How does a protein take hold of a helical surface where a tryptophan and several leucines lie among glutamates and arginines? Burying the greasy side chains is favorable, but every charged neighbor stripped of water needs a new partner. That is the problem posed by this site on 4a-hydroxytetrahydrobiopterin dehydratase from Paracoccus, and our binder is a nanobody. The structures and the effects on binding are all a computer's educated guesses, and none has been measured.

The target sequence: MTTPDQPGGLLSEAQVQARLDGLDGWGPSADGKAIARRFNVKGYARAVELANLAAWLGNQLNHHADIRFGWGYCEVSFTSHDAGGLTERDLDGARRLNRVLAEAGTRDA

The starting nanobody: QVQLVESGGGLVQVGGSLRLSCVVSGSSFSLSVIGWYRQAPGKRREMVADILGRSFIAYAGSVKGRFTISRDNAKKTSYLQMNNVKPEDTGVYYCRLLGLGLYWGQGTQVTVSS

Backbone model:
């Protein structure tokens, strides 16, 4: 009998919270097994653009978010299904998405 | 209506350099993924490089270290700098934009001669 490959390590609630403190806009799901950010945007077209870019990013990282969007919003959610909760891959996905949007975005206030 | 126009293709000697440009109109550019794909005769179109934002860049393994993708959001333009070209780099190079939808340019021919 072979042991399975070690999955990415599950983060404790305290570890997740520590990472989230520096991660603007992201918060844990009610069951603590996912993190999500809801982007409020103008109209439907901008929401679709965000969904497409988040999906592309997931493919590049080989770690895919669940994405929901509608008129005026796009919500991106990361979890590690193979680990049954949150791992560093989820936080890295969120961090990279935030960075990309800051670089592409715009107005420095 | 979204329009992508490639330019800069042509004949280049093995080991030489060539710079491709893609000008985009009719789309929000800064939130889009823009990239370069190529198709050699008898082969499938393949990814060469994609860029999101200014710093999230992906390259095909066969061009890594030789090609550089960049973008200028003010000019809505992407560039592909091709250095140290090889015969296998010959093909039609297409600009691709992923924004509200997926859009392609008409292509520009690159031919690497020995």
């Amino acid at each position: 009998m072979t042991t399975p490959d070690q999955p990415g390590g599950l983060l404790s609630e305290a570890q997740v919270q520590a990472r989230l403190d520096g991660l603007d806009g992201w918060g844990p799901s009610a069951d603590g097994k996912a993190i999500a950010r809801r982007f409020n945007v103008k109209g439907y077209a901008r929401a679709v653009e965000l969904a497409n870019l988040a999906a592309w990013l997931g493919n590049q990282l080989n770690h895919h978010a669940d994405i929901r969007f509608g008129w005026g919003y796009c919500e991106v959610s990361f979890t590690s299904h193979d680990a049954g909760g949150l791992t560093e891959r989820d936080l890295d996905g969120a961090r990279r998405l935030n960075r990309v949007l800051a670089e592409a975005g715009t107005r420095d206030a | 209506q979204v329009q992508l126009v490639e330019s800069g293709g042509g004949l280049v000697q093995v080991g030489g350099s060539l710079r491709l440009s893609c000008v985009v109109s009719g789309s929000s550019f800064s939130l889009s993924v823009i990239g370069w794909y190529r198709q050699a005769p008898g082969k499938r179109r393949e990814m060469v490089a994609d860029i999101l934002g200014r710093s999230f860049i992906a390259y095909a393994g066969s061009v890594k270290g030789r090609f550089t993708i960049s973008r200028d959001n003010a000019k809505k333009t992407s560039y592909l700098q091709m250095n140290n070209v090889k015969p296998e780099d010959t093909g039609v190079y297409y600009c691709r934009l992923l924004g509200l939808g997926l859009y392609w340019g008409q292509g520009t021919q690159v031919t690497v001669s020995s």

Residues are numbered sequentially along each chain, not by an antibody scheme. In the starting model, the binder's Val33, Asp50, Leu52, Phe56 and Leu98 gather around the target's Trp56. The binder's CDR2 loop hydrogen-bonds to the target's Glu103, and its CDR3 backbone to the target's Asn52. Each variant is built on the best design so far and compared with it, so we call that design the reference.

Would you tell me whether the G99R variant is predicted to bind more tightly or more loosely than the reference? More loosely. The binder's Gly99, in CDR3, offers only a backbone hydrogen bond to the target's Asn52. Arginine keeps it and adds a salt bridge to the target's Glu49, but the neighboring binder Leu100 loses its own backbone bond to Asn52. An exposed salt bridge may repay too little for confining a long, well-hydrated side chain.

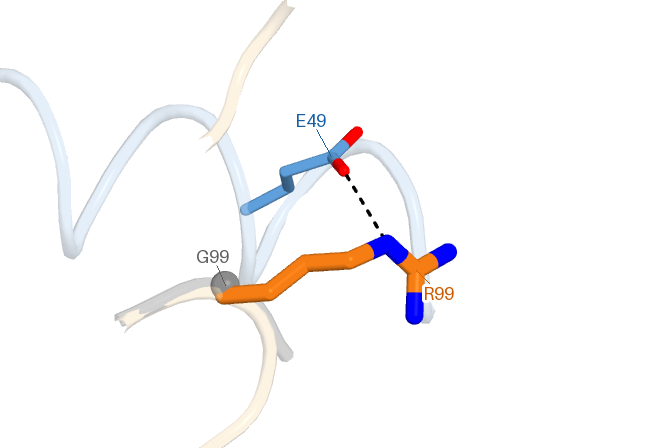
G99R beside the target's Glu49, with the old side chain in gray, the new one in orange and target residues in blue. The close-ups each come from a single predicted structure, whose polar contacts are dashed; a bond that most other predictions lack is treated as absent in the text.

Does S30R improve the predicted affinity? No, it is steady. Serine and arginine at this CDR1 position both rest against the target's Ala104, whose methyl group has nothing to offer a charge. We keep serine.

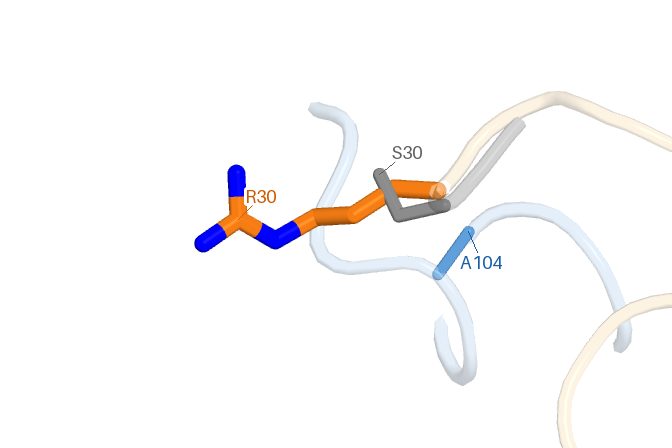
S30R and the target's Ala104.

Could L52I cost the binder some of its modelled grip? No, the grip stays about as before. The binder's Leu52, in CDR2, lies against the target's Leu53, Trp56 and Val100, and isoleucine adds Leu57. Elsewhere the binder's Leu31 and Val33 gain contacts and its Asp50 hydrogen-bonds to the target's Trp56. However, binder Phe56 slips off the target's Trp56 and Val100, and binder Leu100 loses its backbone bond. Gains and losses seem to cancel, and leucine stays.

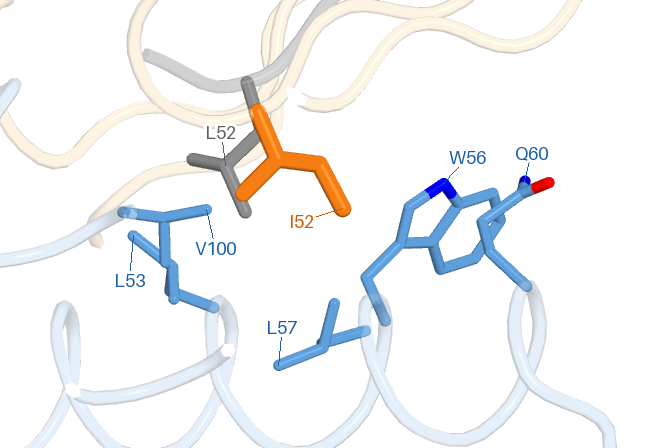
L52I among the target's Leu53, Trp56, Leu57 and Val100.

Does G53H confer better predicted recognition of the target? No, recognition worsens sharply. The binder's Gly53 only grazes the target's Glu103, and with histidine there the complex cannot be placed reliably. Perhaps this CDR2 turn needs glycine's backbone freedom, or lacks room for a ring.

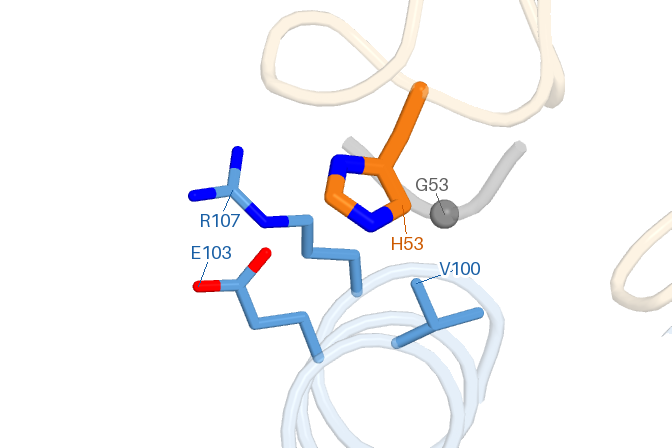
G53H near the target's Val100, Glu103 and Arg107.

Where does the S28D variant land in predicted binding? Below the reference. The binder's Ser28, in CDR1, brushes the target's Glu49. Aspartate forms a salt bridge with the target's Arg46 but also brings its negative charge close to Glu49, and binder Leu100 loses its backbone bond. Repulsion plausibly offsets the attraction.

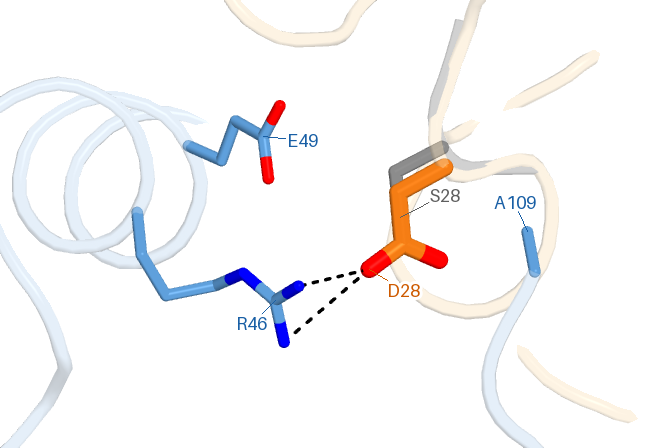
S28D with the target's Arg46 and Glu49.

Is the F56P variant expected to bind more tightly or more loosely? Far more loosely. The binder's Phe56, in CDR2, spreads across the target's Trp56, Leu57, Gln60, Leu61 and Val100, whereas the proline variant finds no dependable binding position. Proline probably cannot cover that patch, and it also constrains the backbone.

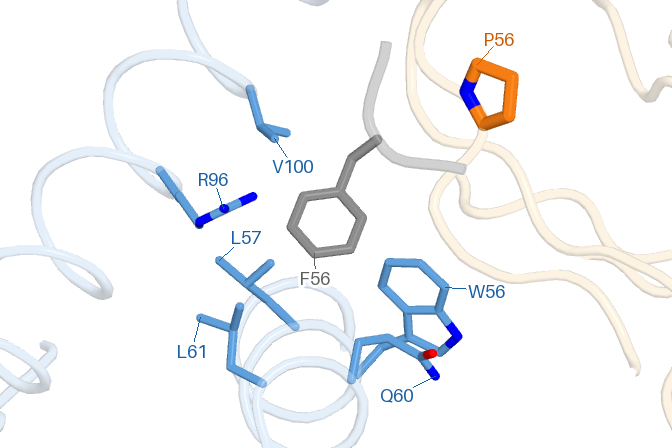
F56P, laid onto the reference's pose, with the target's Trp56, Leu57, Gln60, Leu61 and Val100.

Do S28G, S30N, L31A and F56W together improve the computed affinity? No, it drops steeply. The first three alter CDR1, which lightly meets the target around Glu49 and Ala104, while the last puts a larger ring on the patch beside the target's Trp56. No trustworthy complex emerges, and we cannot single out a culprit.

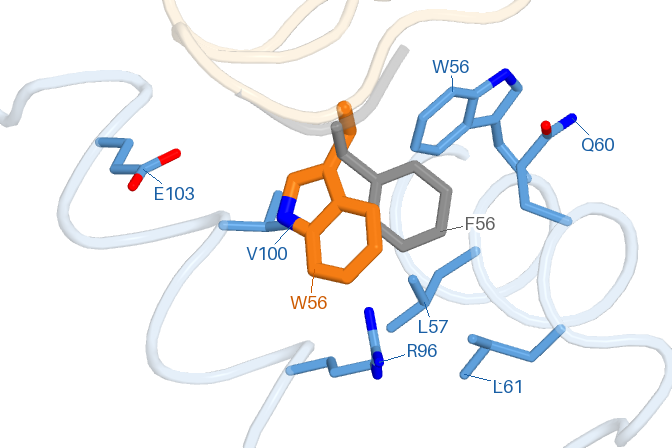
F56W, one of this variant's substitutions, near the target's Trp56, Leu57, Gln60 and Val100.

Could A58E loosen the predicted grip? Yes, it loosens. Alanine and glutamate at this CDR2 position both just skim the target's Gln60, so the contacts do not explain the loss.

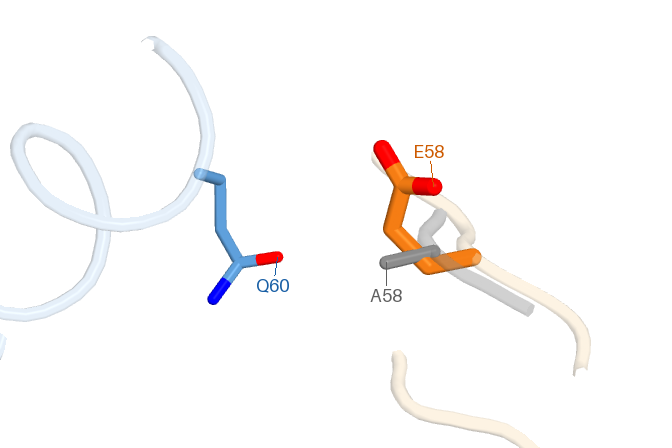
A58E and the target's Gln60.

Do V33L, L52N, G99T and L100R confer better recognition in the model? No, it is much worse, and the binder's placement becomes uncertain. Binder Leu52 has been lying on the target's Leu53, Trp56 and Val100, and binder Leu100 on Ala45 and Val48, so polar groups now replace two greasy contacts. That may be costly, but the substitutions at binder positions 33 and 99, facing the target's Trp56 and Asn52, could matter too.

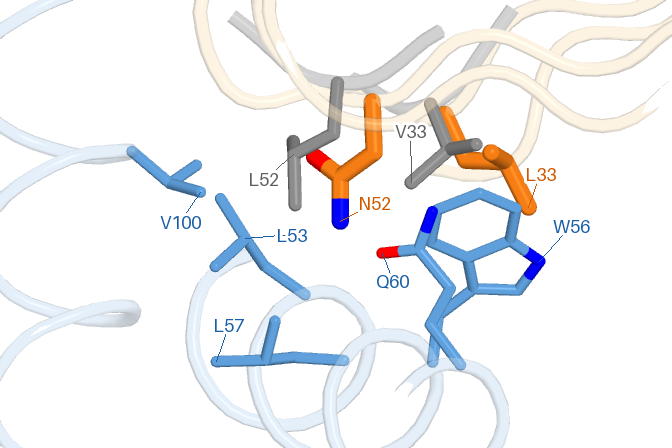
L52N and V33L near the target's Leu53, Trp56 and Val100.

Where does a variant with R54W, S55K, F56V and L100Y land in the predictions? Far below the reference, without a credible arrangement on the target. It removes the binder's Ser55 hydroxyl that bonds to the target's Glu103, shrinks the side chain beside the target's Trp56, and adds bulky rings in CDR2 and CDR3. Their separate effects are unknown.

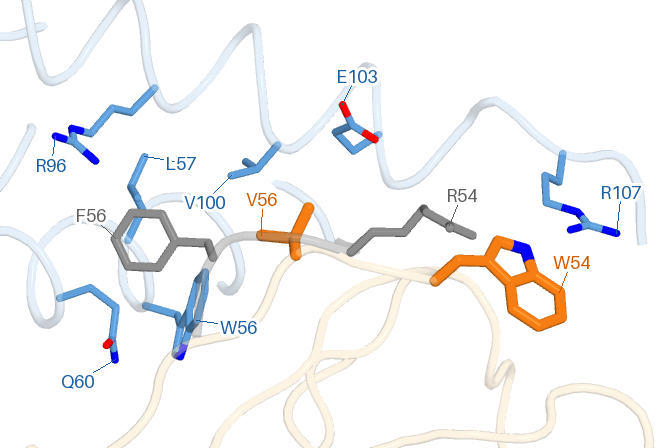
F56V and R54W with the target's Trp56, Leu57, Val100 and Glu103.

Would you expect G99S to bind more tightly or more loosely? More tightly, the prediction says. Serine makes the same backbone bond to the target's Asn52 that glycine does, so the contacts leave the gain unexplained. Possibly a less flexible CDR3 pays less to settle into place. This variant becomes the reference.

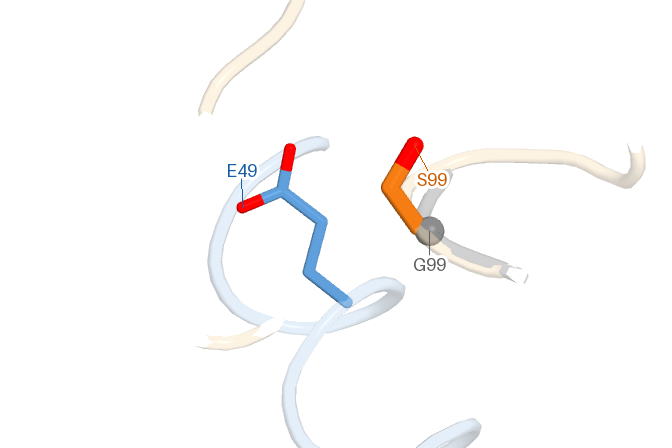
G99S near the target's Glu49.

Does G53Y improve the predicted affinity? No, it falls a long way. Where the binder's glycine scarcely meets the target's Val100 and Glu103, tyrosine presses against Glu103 and Ala104. Meanwhile binder Ser28 loses a hydrogen bond that the reference makes to the target's Glu49. Together with histidine, this suggests that a ring here disturbs the fit, even when it adds contact.

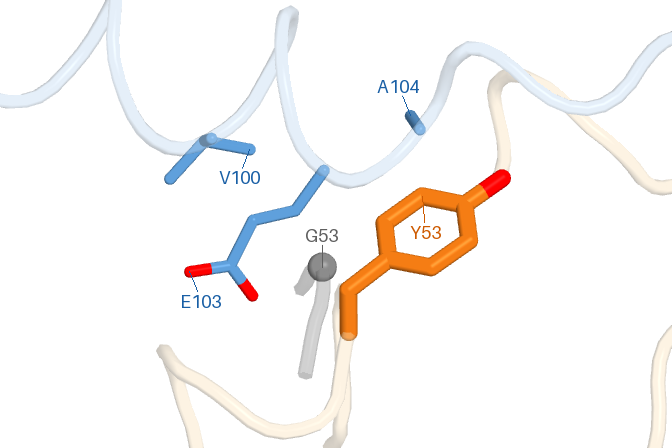
G53Y with the target's Val100, Glu103 and Ala104.

Could R54S cost some of the modelled grip? Yes, the grip loosens. In the reference, the binder's Arg54 makes a backbone bond to the target's Glu103 and a salt bridge to its Asp108. Serine keeps the former and adds a side-chain bond to Glu103, but gives up the bridge. A positive charge seems to suit this acidic corner better than a hydroxyl does.

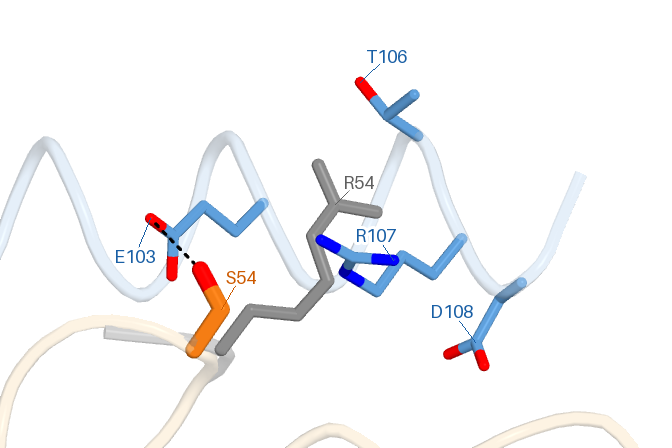
R54S near the target's Glu103 and Asp108.

Does S55Y confer better predicted recognition? No, it worsens greatly. The binder's Ser55 holds the target's Glu103 through both backbone and side chain, and tyrosine abandons those bonds to lean on the target's Arg99. In CDR1, binder Ser30 gains a bond to the target's Asp108 while Ser28 loses its bond to Glu49. Tyrosine has a hydroxyl too, but presumably carries it too far from the backbone to do serine's job.

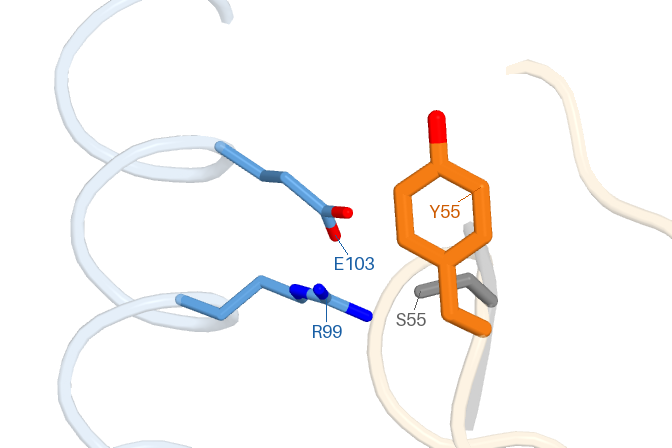
S55Y with the target's Arg99 and Glu103.

Where does F56M land in computed binding? Above the reference. Like phenylalanine, the binder's methionine covers the target's Trp56, Leu57, Gln60 and Val100, but it trades Leu61 for Arg96. A flexible, unbranched hydrophobic chain may follow this surface better than a rigid ring. We carry Met56 forward alongside Ser99.

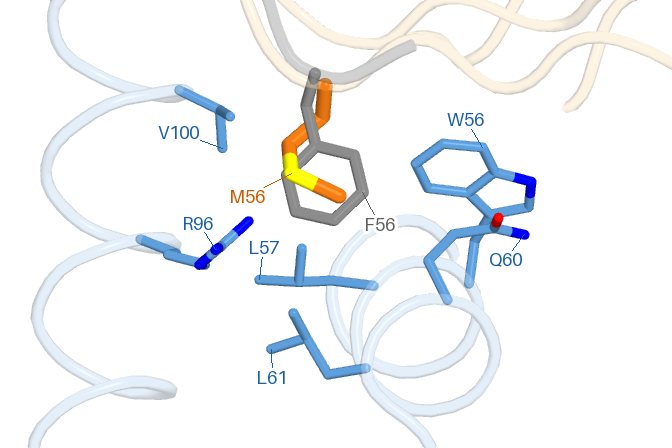
F56M among the target's Trp56, Leu57, Gln60, Leu61, Arg96 and Val100.

Is the S99F variant predicted to bind more tightly or more loosely? Much more loosely, unfortunately. The binder's Ser99 makes a backbone bond to the target's Asn52, but with phenylalanine the model cannot settle on a complex. A broad, stiff ring may be hard to accommodate where the CDR3 backbone comes so close to the helix.

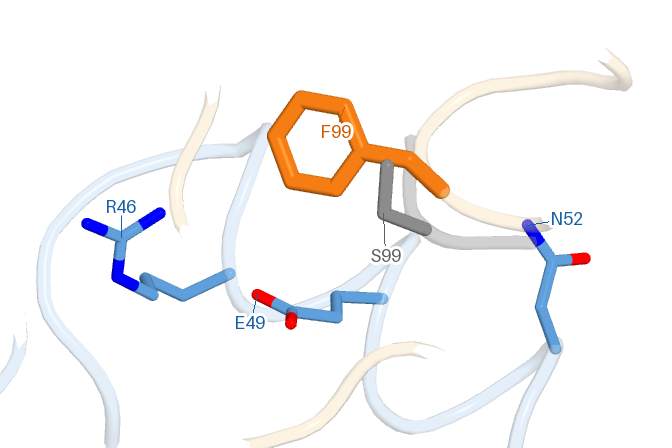
S99F near the target's Arg46, Glu49 and Asn52.

Does L31F improve the expected affinity? No, it holds steady. The binder's Leu31, in CDR1, contacts the target's Leu53 and Ala104, while phenylalanine contacts Leu101, Ala104 and Gly105. It looks like an even exchange of nonpolar surface, and the reference is unchanged.

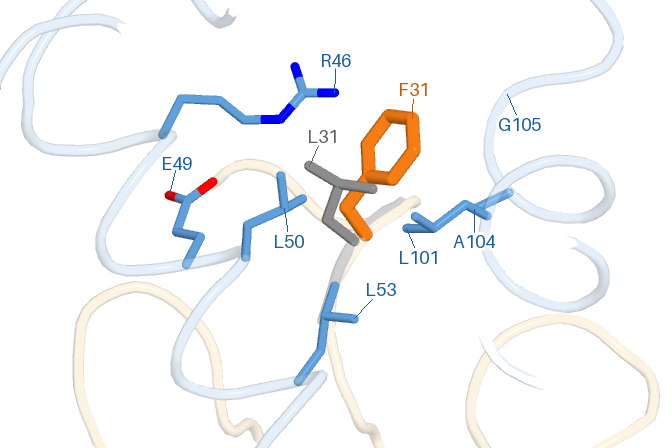
L31F with the target's Leu53, Leu101, Ala104 and Gly105.

Could L31F combined with L52A, S99L and L102I cost the binder some predicted grip? No, the grip tightens. The binder's Phe31 now sits differently, among the target's Val41, Arg46, Glu49, Leu50 and Leu101. Binder Ala52 keeps the target's Trp56 and Val100 but releases Leu53. Binder Leu99 preserves the backbone bond to the target's Asn52 and lies against Glu49, so this position can take more than a small side chain. Residue 102 of the binder makes no lasting contact in either form.

New hydrogen bonds also link binder Ser30 to the target's Arg46, and the binder's framework Asn73 to the backbone of the target's Glu103. Since L31F alone is neutral, its companions seem to matter, perhaps by letting the nanobody reseat itself, but none can claim the credit. All four substitutions enter the reference.

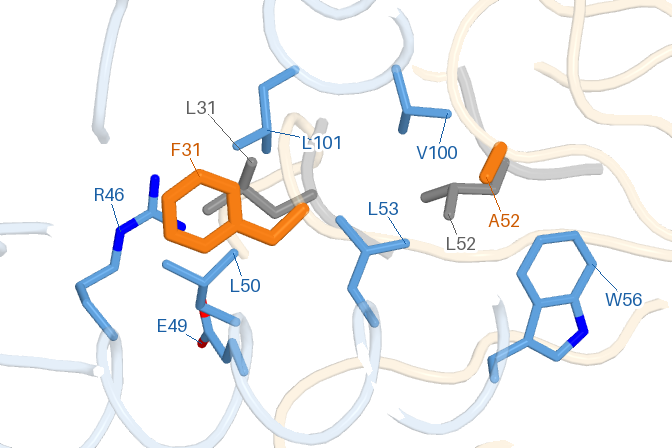
L31F and L52A with the target's Arg46, Glu49, Leu50, Trp56, Val100 and Leu101.

Do F31Y, V33I, A52L and M56I confer better computed recognition? No, recognition is far worse. The binder's Tyr31 leaves the site that phenylalanine occupies and lies against the target's Leu53, Leu101 and Ala104. Binder Ser28 loses its bonds to the target's Arg46 and Glu49, and Ser30 its bond to Arg46. Binder Ile33 still meets the target's Trp56, the restored Leu52 regains the target's Leu53, and Ile56 loses the target's Gln60. The displaced CDR1 is a likely cause, though we cannot say which substitution displaces it.

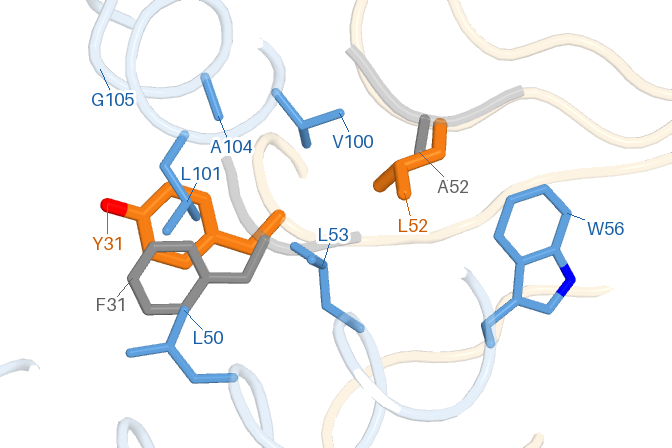
F31Y and A52L with the target's Leu50, Leu53, Trp56, Val100, Leu101 and Ala104.

The best design overall therefore differs from the start by L31F, L52A, F56M, G99L and L102I. It is predicted to bind far better than the starting nanobody, and its interface is modelled with confidence.

Its sequence: QVQLVESGGGLVQVGGSLRLSCVVSGSSFSFSVIGWYRQAPGKRREMVADIAGRSMIAYAGSVKGRFTISRDNAKKTSYLQMNNVKPEDTGVYYCRLLLLGIYWGQGTQVTVSS

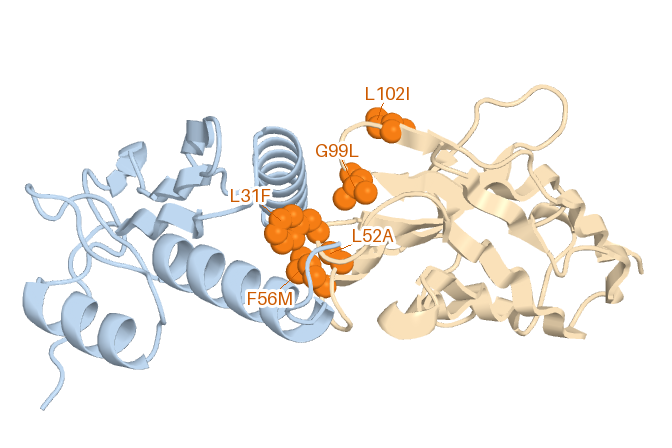
The final complex, with the target in pale blue, the binder in pale orange and the side chains that differ from the start as orange spheres.

So what does this target want from a binder? The predictions favor a largely nonpolar cover for its Trp56 and Val100, built around binder positions 33, 52, 56 and 98, with flexible methionine preferred to phenylalanine at 56. They favor phenylalanine at binder position 31, near the target's Leu50 and Leu101, though only in the company of other substitutions, including alanine at 52 and leucine at 99.

Around that core, they favor well-placed hydrogen bonds. The binder's Ser28 and Ser30 serve the target's Arg46 and Glu49, its Gly53, Arg54 and Ser55 form the turn that holds Glu103, and the backbone of its Leu99 and Leu100 meets Asn52. They disfavor rings at binder positions 53, 55 and 99, proline at 56, acids at 28 and 58, and arginine at 99. On this surface, an added salt bridge or contact is no promise of better predicted binding, so always ask what else moves when it forms.